Changes to a minibinder against a Tim44-like domain protein

The target was the Tim44-like domain-containing protein from Candidatus Viridilinea halotolerans.

Target sequence: MSTLDLLLELGGKLADLTNTLTKRRPSKAEEQQLVQVSSQYKELLNQYVILQNIIQVYNASLGNSDMRAIYNVCTHEFYNRAAEYIRNMANHQVIKMDLKHIQFISLNLTRNTKEVIRFSNVEANIETQAEVYAHEKWILFYSNGAQEPSYAINKYILIWSEGGWKLANSQVFQRIS

Starting binder sequence: MKKLLFFYIELKDGKYYAVMGDLFNPSSKTEKEIESREELIKAGKEAKKSFKELLKEAEEEEQ

Structure prediction before any mutation:
């Protein structure tokens, strides 16, 4: 079961409980259930927030060639690829990149491996991989003073590693211009 | 571009709150206390409508 599937399942339970509220005052048991289900739903929404924040930090750091910040949000393997990307952009006379707009358009949490994580979830299957797509509008700044817009849908892979989400891959999924 | 909008009601410290936002733009999330039975009924109807739309949009997203 994906995280989106779980989000929709919990959302359905919330809608049912909410429908009861429109008809009559809820029992104490129904109130307790509302608290429990809404708390689980909110926790799941927070996972999306965390993943999106990692991507935003990565993109801001990438655009400014801030390798220390990149190190903090990436796996060791992907950090090395980000360094290569920055070197390649510099070899093409790109001295800076500004992210002007990002719109997240899909996010899937999936189980990449089965693992019990002692600090976050000790009794359940844990999603260990996230796949995120975003429409991004960048401006590239060249050493000669030229500026070039770049519009693309980018795909991100994040993995759960060492007690947190880390960015493991970034690639252009579809070039728009 | 399609949005996955959520709207739900939570109960916290004996008070009801309407929580709403865009799943893919979480900084837009808002939380507002519901202060009357009339507001609660209205929020509940909106939450039900919002979930139906969320489910529909989520199914289209997986296409």
């Amino acid at each position: 079961m994906s995280t989106l599937d779980l989000l929709l399942e919990l959302g359905g339970k919330l809608a049912d409980l909410t429908n009861t509220l429109t008809k009559r005052r809820p029992s104490k048991a129904e109130e307790q259930q509302l608290v429990q289900v809404s708390s689980q739903y909110k926790e799941l929404l927070n996972q999306y927030v965390i993943l999106q924040n990692i991507i935003q930090v990565y993109n801001a750091s990438l655009g400014n060639s801030d390798m220390r910040a990149i190190y903090n949000v990436c796996t060791h393997e992907f950090y090395n690829r980000a360094a290569e990307y920055i070197r390649n952009m510099a070899n093409h006379q790109v001295i800076k990149m500004d992210l002007k707009h990002i719109q997240f358009i899909s996010l899937n949490l999936t189980r990449n491996t089965k693992e019990v994580i002692r600090f976050s979830n000790v009794e359940a299957n844990i999603e260990t991989q996230a796949e995120v797509y975003a429409h991004e509008k960048w401006i590239l700044f060249y050493s000669n003073g030229a500026q070039e817009p770049s519009y693309a849908i980018n795909k991100y892979i994040l993995i759960w590693s060492e007690g947190g989400w880390k960015l493991a891959n970034s690639q252009v999924f579809q070039r728009i211009s | 571009m399609k949005k996955l909008l959520f709207f739900y009601i939570e109960l916290k410290d004996g008070k009801y709150y309407a929580v709403m936002g865009d799943l893919f733009n979480p900084s837009s999330k808002t939380e507002k206390e519901i202060e009357s039975r009339e507001e609660l009924i209205k929020a509940g109807k909106e939450a039900k409508k919002s979930f139906k739309e969320l489910l529909k949009e989520a199914e289209e997203e997986e296409q």

All structures and binding outcomes here were computed rather than measured, with each design judged by its predicted complex.

Trial 1 made the changes Tyr8Trp, Ile9Gly and Leu11Ala in the binder's first strand, and was predicted to bind far worse than the start. No reliable pose emerged. Tyr8 had rested against the target's Leu14, Ser38, Tyr41 and Leu45, Ile9 against its Thr18 and Leu21, and Leu11 against its Glu31, Leu34 and Val35. Tryptophan may have been too bulky, while glycine and alanine removed nonpolar surface. The start remained the working design.

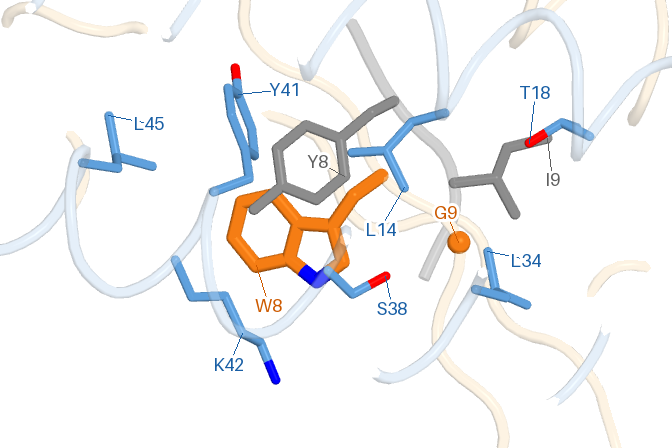
Tyr8Trp and Ile9Gly near target Leu14, Thr18, Tyr41 and Leu45, with old side chains gray, new ones orange and target residues blue. Here and below, any dashes link polar atoms that lie close in one sampled model; a bond that most other predictions lack is treated as absent in the text.

Trial 2 combined Phe24Leu and Pro26His in a binder loop with Phe51Tyr in its helix, and ranked better. Leu24 still covered the target strand from Phe104 to Leu107, and Tyr51 still lay on target Leu8, Gly11, Gly12 and Ala15. His26 kept proline's packing on target Val49 and Gln52, adding a backbone hydrogen bond to Gln52 and a hydrogen bond to Asn53. Proline can donate neither, so these bonds plausibly helped, though no change was tested alone. All three entered the working design.

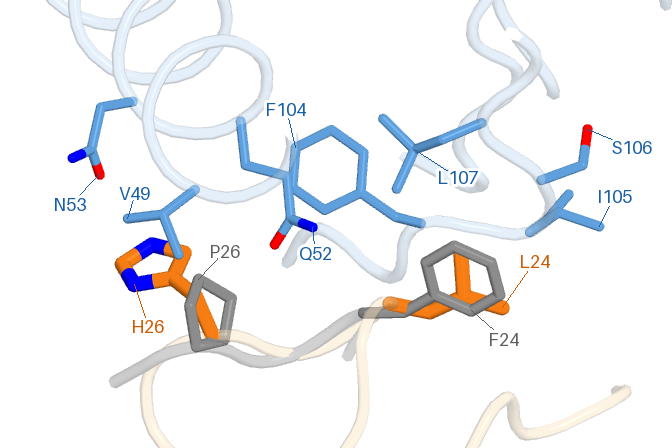
Phe24Leu and Pro26His beside target Val49, Gln52, Asn53 and Phe104 to Leu107.

Trial 3, with Glu10Lys, Tyr16Asp and Leu40Gln, was a large predicted loss and was discarded. The binder could not be placed with confidence. Lys10 put a positive charge where glutamate had formed a salt bridge with target Lys42. Tyr16, in the second strand, had packed on target Leu21 and Leu34 and hydrogen-bonded to target Glu31, which aspartate would probably repel. Glutamine also made the helix's contact with target Leu21 polar.

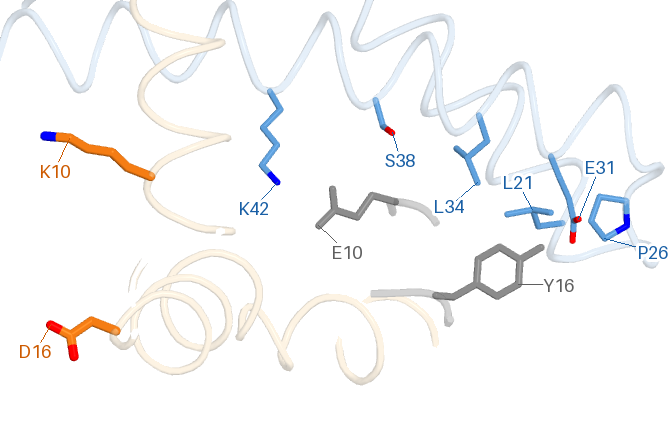
Tyr16Asp and Glu10Lys, laid onto the earlier pose, near target Leu21, Glu31, Leu34 and Lys42.

Trial 4 introduced Leu24Arg and His26Asp, giving a much poorer predicted binder. Its pose was uncertain. Arginine brought charge to the largely nonpolar patch of target Phe104, Ile105 and Leu107, and aspartate removed the ring that had packed on target Val49 and Gln52. Either could have unseated the loop, and neither was kept.

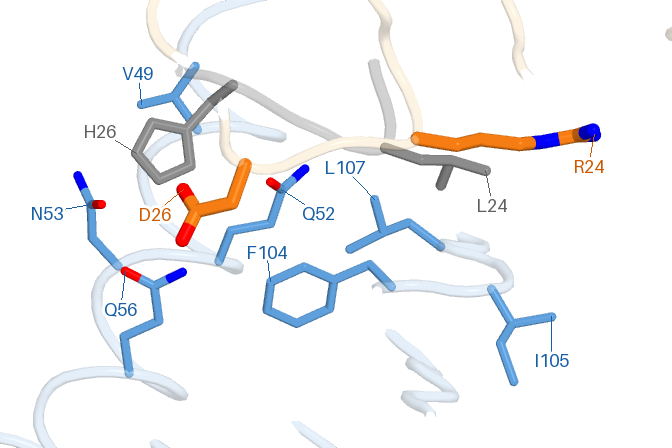
His26Asp and Leu24Arg, laid onto the earlier pose, near target Val49, Gln52, Phe104 and Ile105.

Trial 5 paired Phe6Tyr with Tyr8Phe and was superior by the score. Tyr6 packed on target Leu45 as before. Phe8 kept target Leu14, Tyr41 and Leu45 and traded Ser38 for Lys42, so a ring without a hydroxyl may have suited this mostly nonpolar site. Target Lys42 also gained packing from binder Glu10 and a salt bridge from binder Glu31, although binder Lys29 came close to it. This became the working design.

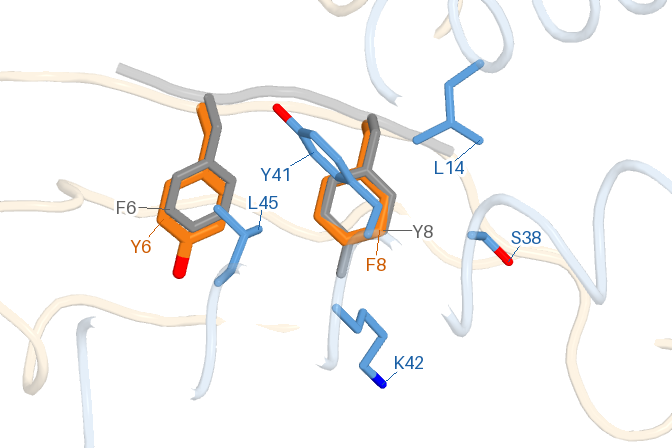
Tyr8Phe and Phe6Tyr against target Leu14, Ser38, Tyr41, Lys42 and Leu45.

Trial 6 tried Tyr6Phe, Leu24Phe and Ala43Ile, and ranked far worse. Phe6 touched target Tyr41 as well as Leu45, Phe24 met the same target strand as leucine had, and helix position 43 still had no steady target contact. Binder Glu10 stopped packing on target Lys42, but hydrogen bonds appeared elsewhere. The contacts did not explain so large a drop, and the working design stood.

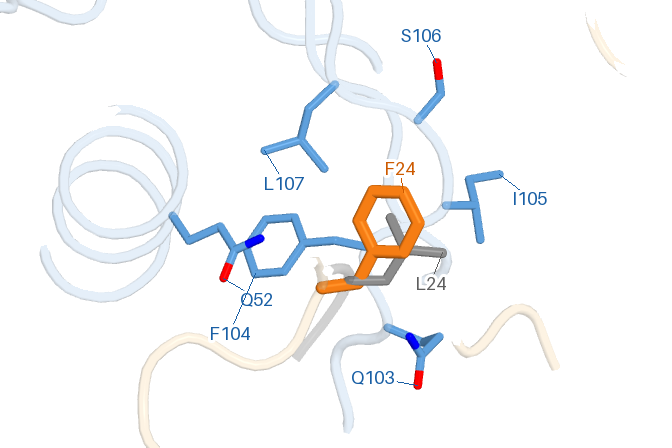
Leu24Phe beside the target strand from Gln103 to Leu107.

Trial 7 made Phe8Asn, Ile9Leu and Lys12Phe, and the variant was greatly inferior by the score. No dependable complex was modelled. Losing the binder's ring from among target Leu14, Tyr41 and Leu45 seemed the likeliest cause. Leucine also reshaped the side chain facing target Thr18, and removing Lys12's like charge near target Lys42 did not rescue the set, which was dropped.

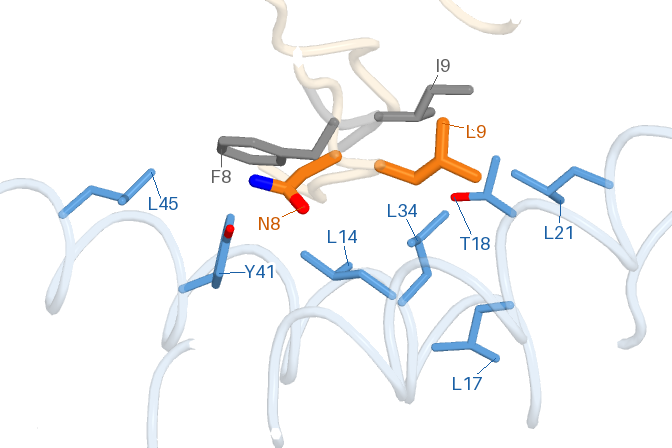
Phe8Asn and Ile9Leu, laid onto the earlier pose, near target Leu14, Thr18, Tyr41 and Leu45.

Trial 8, with Met1Arg and Glu31Lys, was predicted to bind much worse and was set aside. Its placement was unreliable. The binder's terminal Met1 had packed on target Gln103, and its third-strand Glu31 had paired with target Lys42. Reversing that charge probably turned attraction into repulsion, though arginine's share was unknown.

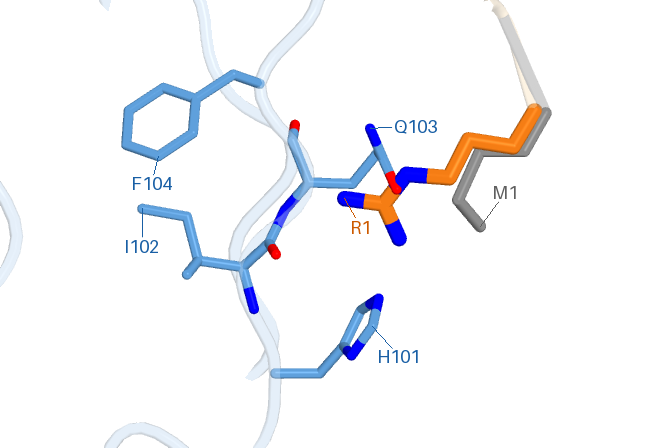
Met1Arg, laid onto the earlier pose, near target His101 to Phe104.

Trial 9 brought Leu23Phe, Arg37Gln and Ala47His, for a large predicted loss. In the loop, Phe23 kept leucine's contacts with target Leu45, Tyr48 and Gln52 and reached Leu7. In the helix, His47 packed on target Leu14 and Ala15 and bonded to the backbone of Gly11 and Ala15, where alanine had only grazed Thr18. However, Gln37 lost arginine's bond to the target's Leu21 backbone and its packing on Thr22. Binder Leu11 left target Leu34, and the salt bridge from binder Glu31 disappeared. The larger side chains may have shifted the binder. None of the changes was retained.

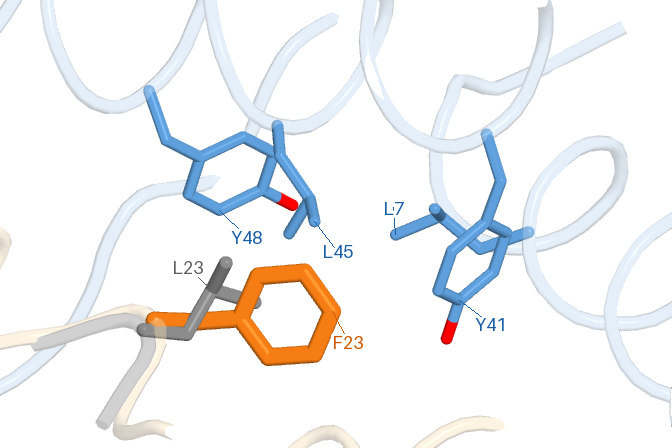
Leu23Phe among target Leu7, Tyr41, Leu45 and Tyr48.

Trial 10 tested Tyr6His and Tyr51Met, and ranked far below the working design, which stayed in place. No convincing pose was found. Histidine offered target Leu45 a smaller, more polar ring. Methionine could neither repeat Tyr51's hydrogen bond to the target's Leu8 backbone nor lay a flat face over Gly11 and Gly12, where the absence of side chains exposes the helix.

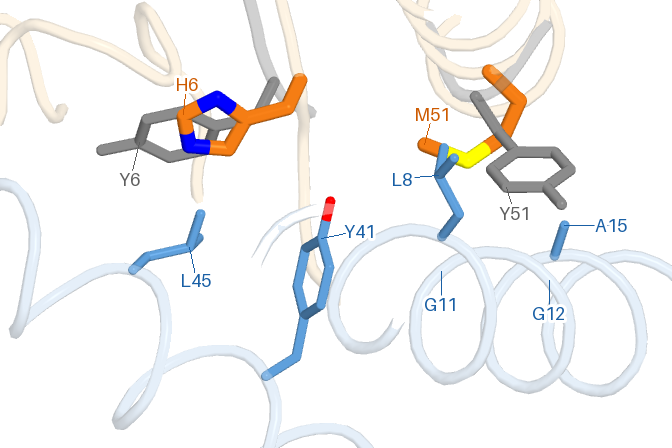
Tyr51Met and Tyr6His, laid onto the earlier pose, near target Leu8, Gly11, Gly12 and Leu45.

Trial 11 combined Ile9Met, Tyr16Lys and Leu55Val into a far poorer predicted binder. The binding mode was left unresolved. Lysine replaced the ring covering target Leu21 and Leu34, methionine was a more flexible partner for target Thr18, and valine shortened the helix's reach toward target Leu8. Weakened packing was a plausible cause, and the set was rejected.

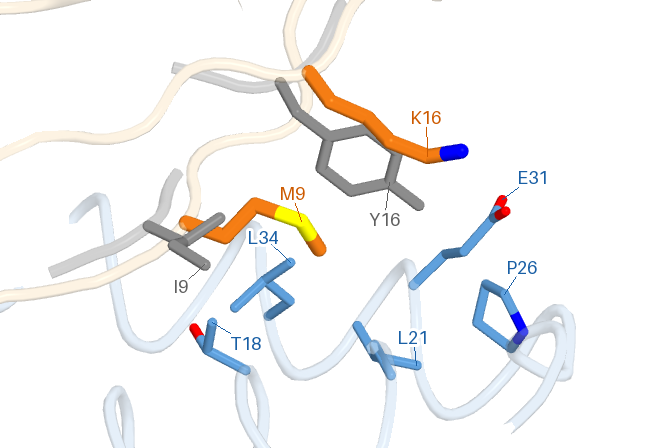
Ile9Met and Tyr16Lys near target Thr18, Leu21, Glu31 and Leu34.

Trial 12, with Tyr16Glu and Leu54Ile, was predicted to bind far worse and was not adopted. Its pose could not be trusted. Isoleucine altered the shape of a helix contact with target Leu8. Glutamate, like aspartate and lysine before it, put charge against target Leu21 and Leu34. That pattern suggested a need for the ring at binder position 16, although other changes always accompanied its removal.

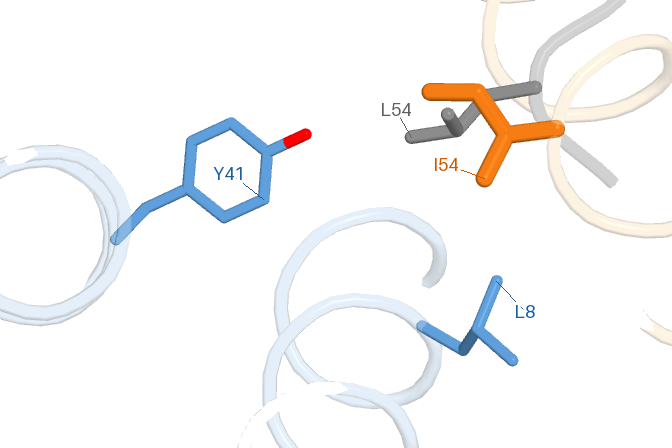
Leu54Ile near target Leu8 and Tyr41.

Trial 13 made Phe7Gly, Glu10Phe and Glu59Lys, and was a predicted gain. Strand position 7 and helix position 59 had no steady target contact before or after. Phe10 gave up the salt bridge to target Lys42 and only brushed that residue and Ser38. Binder Tyr16 regained its hydrogen bond to target Glu31, and binder Lys12 no longer sat near Lys42, but Ile9 and Leu11 lost packing on target Thr18 and Leu34. These mixed shifts gave no clear explanation. All three changes joined the working design.

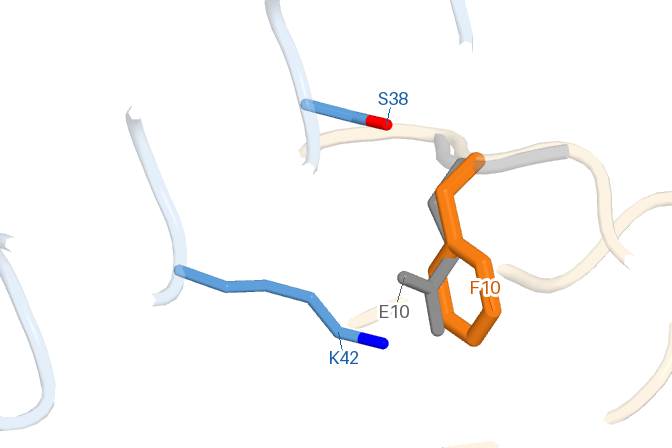
Glu10Phe beside target Ser38 and Lys42.

Trial 14 paired Leu11Lys with Met20Gln and ranked worse. Lys11 formed a salt bridge with target Glu31 but lost leucine's packing on Val35, while binder Ile9 returned to target Thr18. Position 20, in the second strand, had no steady target contact in either form, so any cost there may have arisen within the binder's fold. The pair was left out.

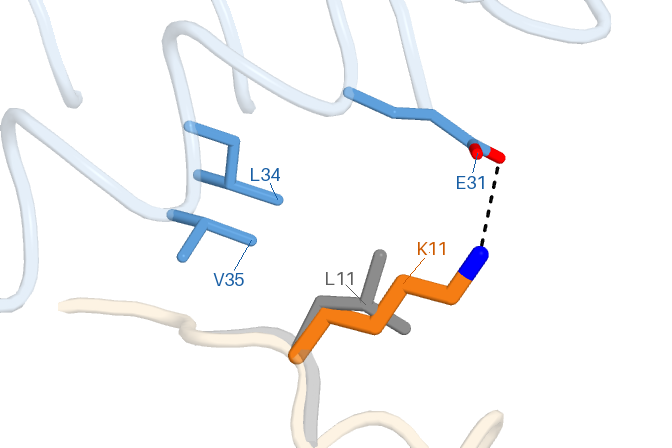
Leu11Lys near target Glu31, Leu34 and Val35.

Trial 15 introduced Leu11Met, His26Pro and Tyr51Asp, and was far inferior by the score. Met11 kept target Glu31 but lost Val35. Pro26 packed on target Gln52 and Phe104, without histidine's hydrogen bonds to Gln52, Asn53 and Gln56. Asp51 scarcely reached target Gly11 and Gly12 and lost Leu8. Weakening the loop and helix together probably caused the drop, and the working design was unchanged.

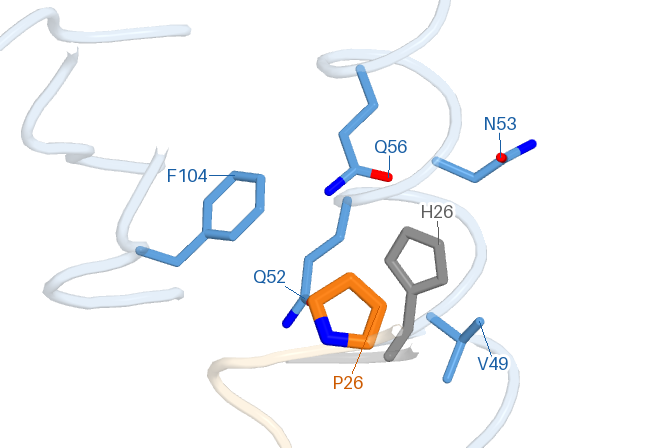
His26Pro near target Val49, Gln52, Asn53, Gln56 and Phe104.

Trial 16 combined Leu11Lys, Arg37Tyr and Ser50Leu, and was a better predicted binder. Lys11 again exchanged packing on target Val35 for a salt bridge with target Glu31. Tyr37 kept arginine's packing and backbone hydrogen bond at target Thr22, losing the bond to Leu21. Helix position 50 still had no steady target contact. Binder Ile9 regained target Thr18, and binder Leu23 reached target Leu7. Since Leu11Lys had also appeared in trial 14, the opposite outcomes pointed to its companion changes. All three were carried forward.

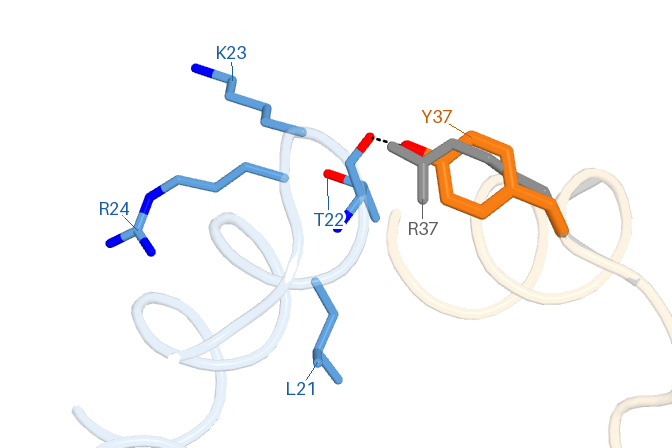
Arg37Tyr beside target Leu21, Thr22, Lys23 and Arg24.

The design from trial 16 was the best overall. It ranked far better than the start, had a confidently predicted interface, and held the changes from trials 2, 5, 13 and 16.

Final binder sequence: MKKLLYGFIFKKDGKYYAVMGDLLNHSSKTEKEIESYEELIKAGKEAKKLYKELLKEAKEEEQ

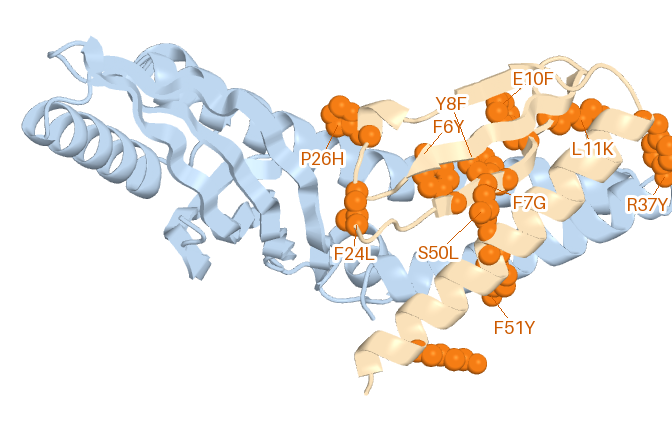
The whole final complex, with the target pale blue, the binder pale orange and side chains that differ from the start as orange spheres.

For this target, the predictions favored aromatic and aliphatic packing on its helices. On the binder's strands, that meant Tyr6 on target Leu45, Phe8 among target Leu14, Tyr41 and Leu45, and Tyr16 over target Leu21 and Leu34. On the binder's helix, it meant Tyr51 over target Gly11 and Gly12, with Leu54 and Leu55 on target Leu8. In the loop, they favored leucines at 23 and 24, against target Tyr48 and the Phe104 strand, and His26 bonding to target Gln52, Asn53 and Gln56. Binder Tyr37 at target Thr22 and Lys11 at target Glu31 were compatible with the best rank.

The predictions disfavored sets that put charged or small polar side chains in place of rings at binder positions 8, 16, 26 or 51, charge at 24, or added positive charge facing target Lys42. Extra contacts alone did not ensure a predicted gain. Because every trial combined changes, each of these preferences remains an inference.